A binder at this site on a CopY family transcriptional regulator from Streptomyces had to grip a largely polar surface. Its helices and loops offered charged side chains, amides and backbone groups, all readily satisfied by water, with only scattered hydrocarbon to pack against. All structures and binding effects described here were computed, not measured.

Target: MRQLGELEAEIMHRLWAWGRPATARDVLVDLSKKRPIAYSTVKTVADILHSKGMLKRHKEGRAWVYEPTCTRQQYTASQMQEALGGNPDPVGTLVSFIEQITPEEADALRSALRAAKKRSDA

Starting antibody Fv: VH: QVELVQSGAEVKKPGESLKISCKGSGYGLLFVFFGWVRQAPGKGLEWMGEIFLSNSDTEYSPSFQGQVTISADKSISTAYLQWSSLKASDTAMYYCARRFLGSTYFDYWGQGTLVTVSS VL: DIALTQPASVSGSPGQSITISCTGTSSDIHPLPFMSWYQQHPGKAPKLMIYEVSKRPSGVSNRFSGSKSGNTASLTISGLQAEDEADYYCSSVAFSEYVRVFGGGTKLTVL

Here is the predicted structure of the unmutated complex.
Amino acid sequence: MRQLGELEAEIMHRLWAWGRPATARDVLVDLSKKRPIAYSTVKTVADILHSKGMLKRHKEGRAWVYEPTCTRQQYTASQMQEALGGNPDPVGTLVSFIEQITPEEADALRSALRAAKKRSDA
Amino acid sequence: QVELVQSGAEVKKPGESLKISCKGSGYGLLFVFFGWVRQAPGKGLEWMGEIFLSNSDTEYSPSFQGQVTISADKSISTAYLQWSSLKASDTAMYYCARRFLGSTYFDYWGQGTLVTVSS
Amino acid sequence: DIALTQPASVSGSPGQSITISCTGTSSDIHPLPFMSWYQQHPGKAPKLMIYEVSKRPSGVSNRFSGSKSGNTASLTISGLQAEDEADYYCSSVAFSEYVRVFGGGTKLTVL
């Protein structure tokens, strides 16, 4: 299962929380509140995230502006799907997960499944 | 588990259009990139571009920008590579390949589609 | 223009170890290790052998290993076998443009 490095995660979490495109300098300013960090380090890791498909970017003037390719929830869903795809019994895995959730979580899941079915049937 | 099945070989004349396909099956197709890789006869591999299946965002190699169109139909987990006007120099094997969101490598490859363009 | 340089061919005898090099030739090659290696038998699709410099996918023999030093990555095949005879391509990402790059390929001959 693939995981983000520490600085990669810090960048993604900020961009997801901000909900708007941002430059490496915007990220640097916020990170620098807690510890010293070089601009070149933040820029390099943002470009790593872009090369991994986690961020898309466009130029505004001379600077790259980054934004997430998908939401945090969509990223988490992609990791869940990867875990199921590596499992020899994915249905059994889902059954075990369902057996461990609360009745309230089960009701929420049933509601989400009904909503998803209506969208696919349309 | 994951399979990428490409459309069959094509024999075309210069100036004709063509659209070839790559259909994915198996788990883990939600957040993936489908890449297209060209291999001219007796030559190496060349990355042409890719598409993010979820939203159809595309990236093209500068060498192929404006030469081909990459598209997708996420409802059937299928990516496409399309020419509006084929040239003899388009004769090659065309592979599709998959990478996960968050990776930089291609973990699964289609069997290839041979395109031959001749008079 | 190829940014990853490989030898055109290498050869070895069964049971030997061989190494295939892949060198980035410009500052455009990412300094962090994104190198991957693909094996291609004649008439077949490429197969991923090594990713992220040194990691092996499930189902790839531990006879295949990868390493990096500076701008050069290496694929090492130990205990060489006849079925290892194939073309090998390295691949990485160029920074200045969003471009995935393959090396020119190395033909491995098993003598």
């Amino acid at each position: 299962m693939r995981q983000l490095g520490e600085l990669e995660a810090e960048i993604m979490h900020r961009l997801w929380a901000w909900g708007r495109p941002a430059t490496a300098r915007d990220v640097l300013v916020d990170l620098s509140k807690k510890r010293p960090i070089a601009y070149s380090t933040v820029k390099t890791v943002a470009d790593i995230l872009h090369s991994k498909g986690m961020l898309k970017r466009h130029k505004e003037g001379r600077a790259w502006v980054y934004e997430p390719t998908c939401t945090r929830q969509q990223y988490t869903a992609s990791q869940m799907q990867e875990a199921l795809g590596g499992n020899p019994d994915p249905v059994g895995t889902l059954v075990s997960f369902i057996e461990q959730i609360t009745p309230e979580e089960a009701d929420a899941l049933r509601s989400a499944l009904r909503a998803a079915k209506k969208r696919s049937d349309a | 588990q994951v399979e990428l099945v490409q459309s069959g070989a094509e024999v075309k004349k210069p100036g004709e259009s063509l659209k070839i396909s790559c259909k994915g099956s198996g788990y883990g197709l939600l957040f993936v990139f489908f890449g297209w890789v060209r291999q001219a006869p007796g030559k190496g591999l060349e990355w042409m571009g890719e598409i993010f299946l979820s939203n159809s965002d595309t990236e093209y190699s500068p060498s192929f920008q404006g030469q081909v169109t990459i598209s997708a139909d996420k409802s059937i987990s299928t990516a496409y590579l399309q020419w509006s006007s084929l040239k003899a120099s388009d004769t090659a094997m065309y592979y599709c390949a998959r990478r996960f969101l968050g990776s930089t490598y291609f973990d699964y490859w289609g069997q290839g589609t041979l395109v031959t363009v001749s008079s | 223009d190829i940014a990853l340089t490989q030898p055109a061919s290498v050869s070895g005898s069964p049971g030997q170890s061989i190494t295939i090099s892949c060198t980035g030739t410009s500052s455009d090659i990412h300094p962090l290790p994104f190198m991957s290696w693909y094996q291609q038998h004649p008439g077949k699709a490429p197969k991923l052998m090594i990713y992220e410099v040194s990691k092996r996918p499930s189902g790839v023999s531990n006879r295949f290993s990868g390493s990096k030093s500076g701008n050069t990555a290496s694929l090492t095949i130990s205990g060489l076998q006849a079925e290892d005879e194939a073309d090998y391509y390295c691949s990485s990402v160029a920074f200045s443009e969003y471009v995935r790059v393959f090396g020119g390929g190395t033909k491995l001959t098993v003598l």

Residues are numbered sequentially along each chain, not by an antibody scheme, and binder residues are labelled heavy or light. Each variant was compared with the working design, the best so far.

## Heavy 30 and 102

Mutating heavy leucine 30 to isoleucine and heavy glycine 102 to serine was predicted to be very harmful. The leucine had rested against target Gln81, and the glycine had shared a backbone hydrogen bond with target Lys52. The variant could not be placed reliably on the target, so contacts could not explain the loss, and neither mutation could be singled out.

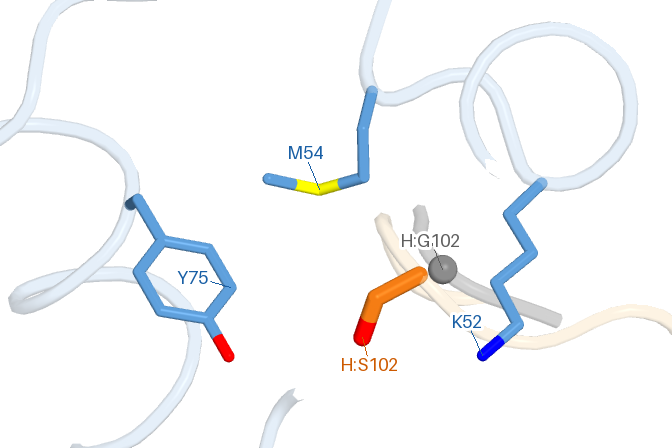
Heavy glycine 102 to serine, with the old residue gray, the new orange, and target Lys52, Met54 and Tyr75 blue. Each close-up shows one of several predicted models, with close polar atoms joined by dashes; the description keeps to bonds found in a majority of the models.

## Heavy 100

Heavy phenylalanine 100 to lysine was predicted to be harmless. The ring had lain against target Arg2 and Glu82; lysine lost Arg2 but stayed against Glu82 and formed a salt bridge with it. Charge pairing perhaps just repaid the lost packing. Phenylalanine stayed.

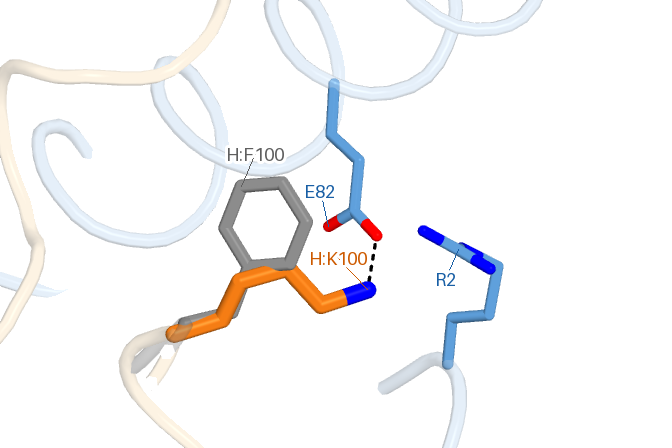
Heavy phenylalanine 100 to lysine, with target Arg2 and Glu82.

## Heavy 102

Changing heavy glycine 102 to asparagine was predicted to be helpful, and this variant became the working design. Asparagine preserved the backbone bond to target Lys52, packed against target Met54, and added hydrogen bonds to target Tyr75 and the backbone of target Arg2. An amide can both donate and accept hydrogen bonds, which probably suited these polar neighbours.

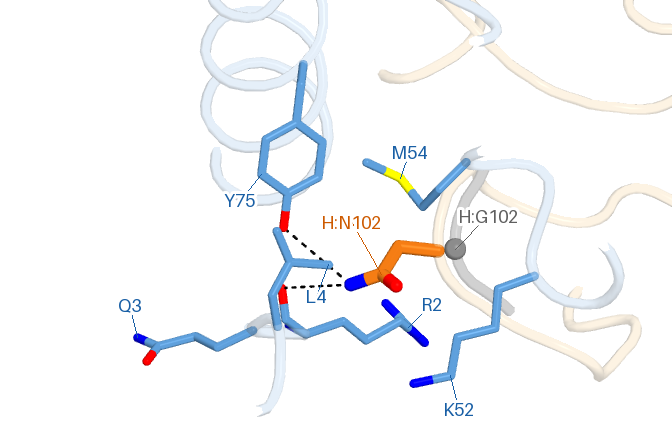
Heavy glycine 102 to asparagine, among target Arg2, Lys52, Met54 and Tyr75.

## Heavy 59

For heavy glutamate 59 to histidine, the predicted effect was neutral. A hydrogen bond to target His50 disappeared with no lasting replacement, suggesting that it was worth little, as is common where water competes. Glutamate was retained.

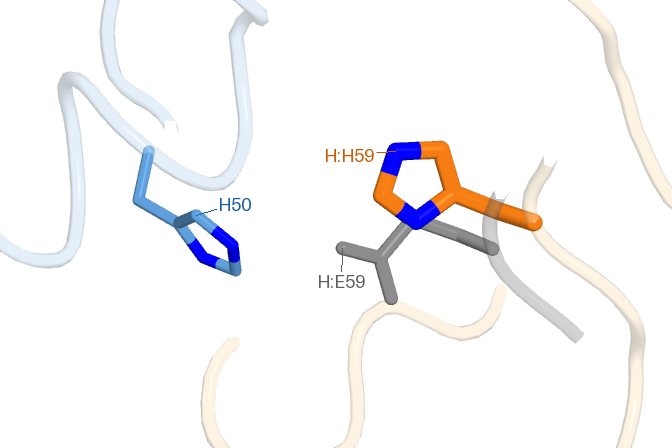
Heavy glutamate 59 to histidine, near target His50.

## Light 96

Light serine 96 to isoleucine was predicted to be harmless, but was not adopted. Serine had grazed target Arg57, whereas isoleucine made a backbone hydrogen bond to it. The larger side chain apparently found nothing useful to cover.

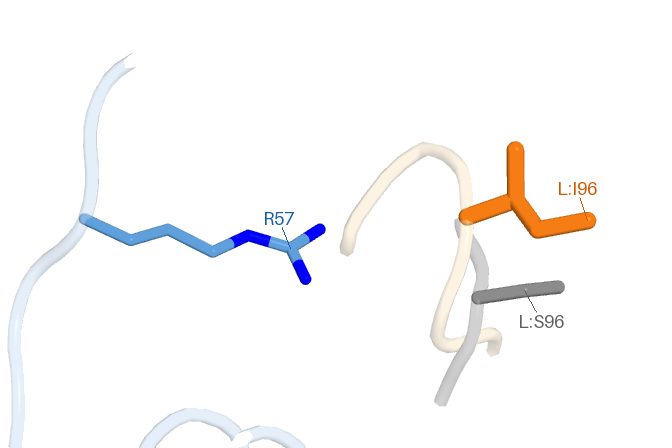
Light serine 96 to isoleucine, beside target Arg57.

## Heavy 54

Heavy serine 54 to leucine was predicted to be helpful and was carried forward. Serine had lacked a stable partner, while leucine reached target Gln74. Elsewhere, heavy Phe31 gained packing against target Gln81, and heavy Leu101 lost contact with target Gly53. Glutamine has methylene groups behind its polar tip, and covering these may have supplied the benefit.

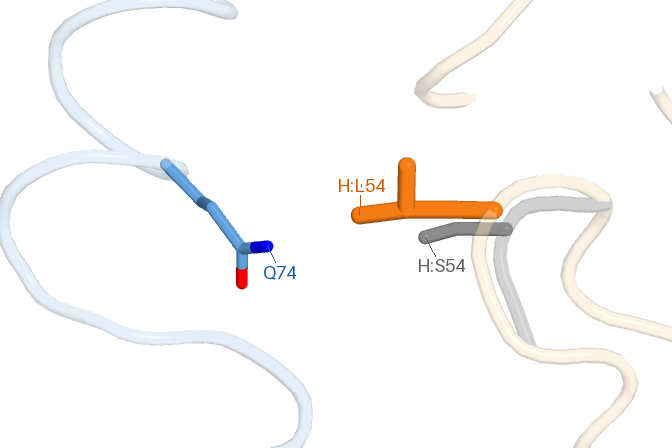
Heavy serine 54 to leucine, with target Gln74.

## Light 95 and 98

Together, light phenylalanine 95 to leucine and light tyrosine 98 to glycine were predicted to be helpful, and both entered the working design. Leucine kept the packing against target Asp47 and Ile48 but lost a backbone hydrogen bond to target Arg57. Tyrosine had covered target His50 and Ser51; glycine only brushed His50 and Arg57. These thinner contacts did not explain the gain, and neither mutation was tested alone.

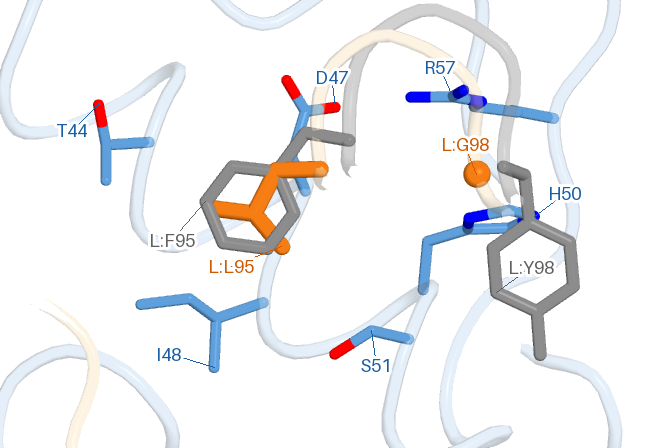
Light phenylalanine 95 to leucine and tyrosine 98 to glycine, with target Asp47, Ile48, His50, Ser51 and Arg57.

## Heavy 104 and 105

Pairing heavy threonine 104 to serine with heavy tyrosine 105 to alanine was predicted to be harmful, and the pair was dropped. Threonine had leaned on target Lys52, and tyrosine had hydrogen-bonded to target Arg2. Neither smaller residue held a contact, so either loss, or both, could have mattered.

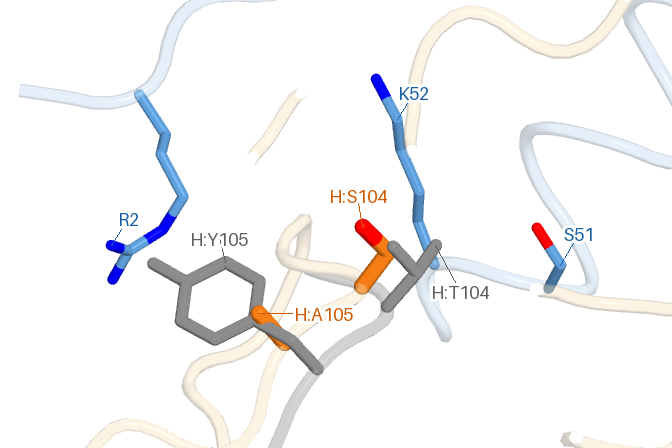
Heavy threonine 104 to serine and tyrosine 105 to alanine, near target Arg2, Ser51 and Lys52.

## Heavy 31 and light 96

A variant combining heavy phenylalanine 31 to leucine with light serine 96 to asparagine was predicted to be harmful and was set aside. The ring had spanned target Gln74, Ala77, Ser78 and Gln81 along a helix. Leucine reached target Cys70 but gave up Ala77 and Gln81. Light 96 kept its backbone bond to target Arg57, making the heavy mutation the likelier, though unproven, cause.

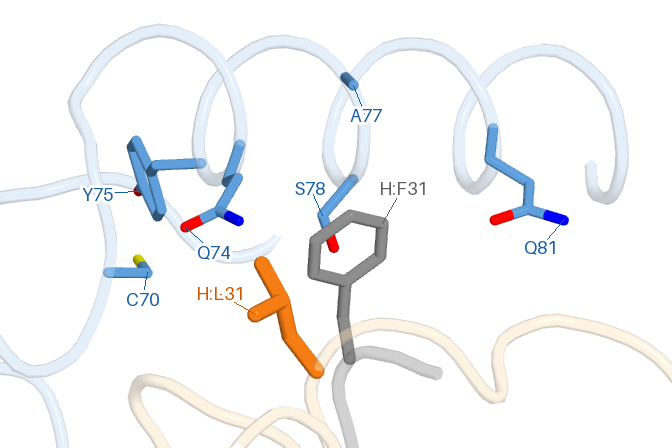
Heavy phenylalanine 31 to leucine, with target Cys70, Gln74, Ala77, Ser78 and Gln81.

## Heavy 31, glutamine

On its own, heavy phenylalanine 31 to glutamine was predicted to be harmful, so the ring stayed. Of its helix contacts, only target Ser78 remained. Heavy Ser103 also left target Arg2, although heavy Leu101 gained target Tyr75 and heavy Asn102 bonded to the Arg2 backbone. A flexible amide seemed a poor substitute for a broad, flat surface.

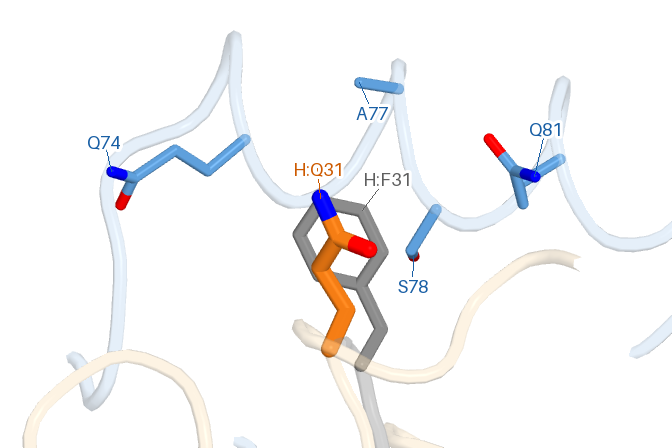
Heavy phenylalanine 31 to glutamine, facing target Gln74, Ala77, Ser78 and Gln81.

## Heavy 55 and light 100

Heavy asparagine 55 to serine plus light arginine 100 to threonine was predicted to be harmless. Their hydrogen bonds to the target backbone, at Thr69 and Ser51 respectively, both vanished. Those bonds may have barely repaid the cost of shedding water. The working design was unchanged.

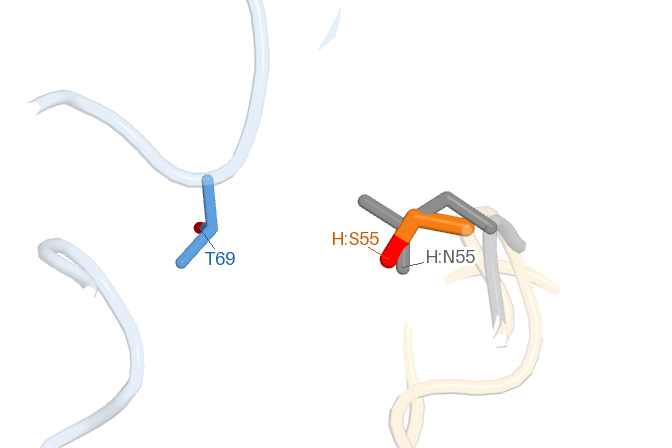
Heavy asparagine 55 to serine, near target Thr69.

## Heavy 33 and light 32

Mutating heavy phenylalanine 33 to tyrosine and light leucine 32 to methionine was predicted to be neutral, and neither was kept. Tyrosine still packed against target Gly53 and added a hydrogen bond to its backbone. Methionine lost leucine's contact with target Ile48, and heavy Arg99 lost its bond to the backbone of target Ser51. These changes either cancelled or were individually small.

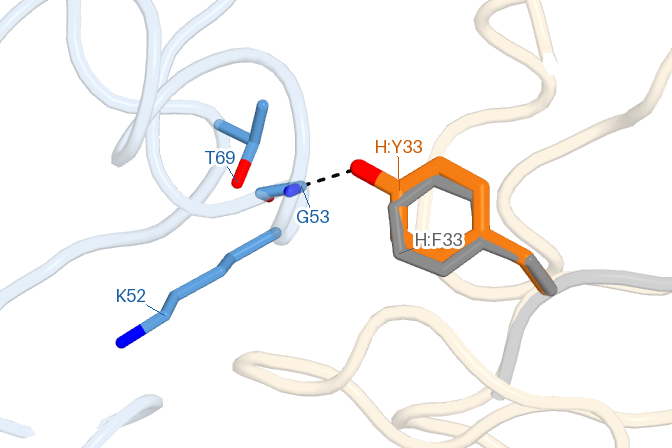
Heavy phenylalanine 33 to tyrosine, with target Lys52, Gly53 and Thr69.

## Heavy 54 and 101

Heavy leucine 54 to threonine with heavy leucine 101 to valine was predicted to be harmful and was discarded. Heavy 54 by now only skimmed target Gln74, with either side chain. Valine stayed against target Met54 and added a backbone hydrogen bond to target Arg2.

Further away, heavy Tyr27 and Phe31 lost target Gly85 and Gln81, respectively, while heavy Leu30 picked up Gln81 and heavy Asn102 bonded to target Tyr75. The shorter, beta-branched residues may have shifted the loops unfavourably, but their separate effects were unknown.

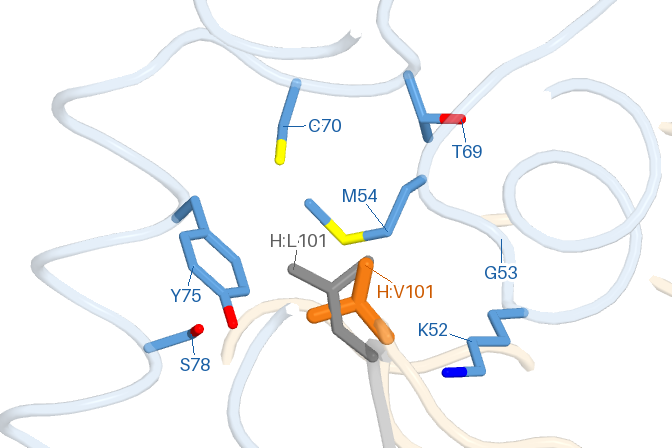
Heavy leucine 101 to valine, among target Gly53, Met54 and Tyr75.

## Heavy 31, lysine

Heavy phenylalanine 31 to lysine was predicted to be very harmful and was rejected. Lysine held target Gln74 and Ser78 but lost Ala77 and Gln81, and heavy Tyr27 parted from target Gly85. Placing a charge here without a salt-bridge partner probably compounded the loss of the ring.

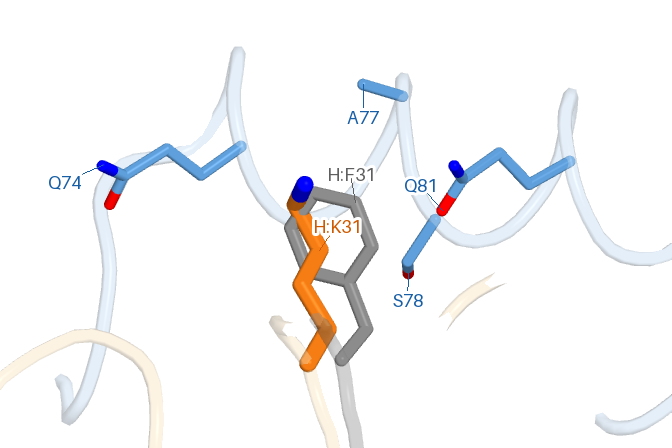
Heavy phenylalanine 31 to lysine, beside target Gln74, Ala77, Ser78 and Gln81.

## Heavy 33

Tested alone, heavy phenylalanine 33 to tyrosine was predicted to be harmless. Both rings sat against target Gly53, and tyrosine again bonded to its backbone. The extra hydrogen bond appeared to bring no net benefit, and phenylalanine remained.

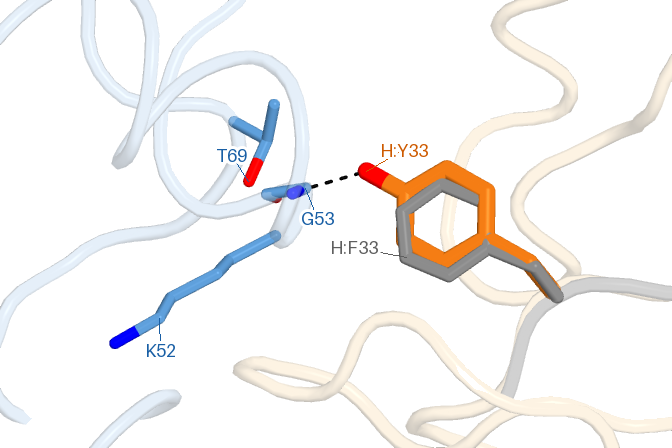
Heavy phenylalanine 33 to tyrosine, near target Lys52, Gly53 and Thr69.

## Light 34

Light phenylalanine 34 to glutamine was predicted to make little difference and was not retained. Packing against target Ile48 and Lys52 disappeared. Meanwhile, heavy Thr104 settled against target Ser51 and light Leu95 made a backbone hydrogen bond to target Arg57, possibly compensating.

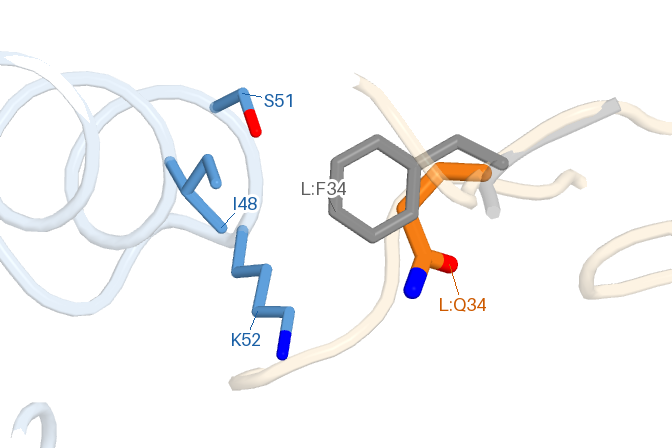
Light phenylalanine 34 to glutamine, with target Ile48, Ser51 and Lys52.

## What the predictions favoured

The best design carried heavy Asn102, heavy Leu54, light Leu95 and light Gly98. It was predicted to bind far better than the start, and its interface was modelled with confidence.

Final design: VH: QVELVQSGAEVKKPGESLKISCKGSGYGLLFVFFGWVRQAPGKGLEWMGEIFLLNSDTEYSPSFQGQVTISADKSISTAYLQWSSLKASDTAMYYCARRFLNSTYFDYWGQGTLVTVSS VL: DIALTQPASVSGSPGQSITISCTGTSSDIHPLPFMSWYQQHPGKAPKLMIYEVSKRPSGVSNRFSGSKSGNTASLTISGLQAEDEADYYCSSVALSEGVRVFGGGTKLTVL

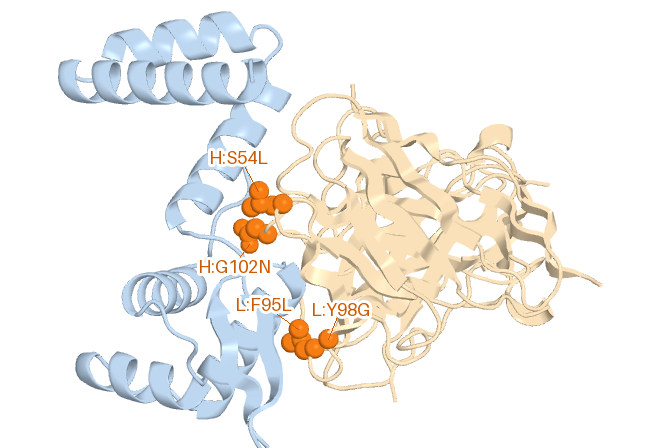
The final complex, with the target pale blue, the binder pale orange, and side chains differing from the start as orange spheres.

The predictions most clearly favoured a broad aromatic ring at heavy 31, lying along the target helix from Gln74 to Gln81. They also favoured asparagine at heavy 102, bridging target Arg2, Lys52 and Met54, and a nonpolar leucine at heavy 54. Light Leu95 and Gly98, near the target helix from Asp47 to Ser51, were supported only as a pair.

The changes to avoid were polar or charged replacements at heavy 31 and, on paired evidence alone, shortening heavy 104 with 105, shortening heavy 54 with 101, or combining heavy Ile30 with Ser102. Heavy 33, 55, 59 and 100 and light 32, 34, 96 and 100 each tolerated a substitution. Polar as this site was, gaining or losing an isolated hydrogen bond often left predicted binding unchanged.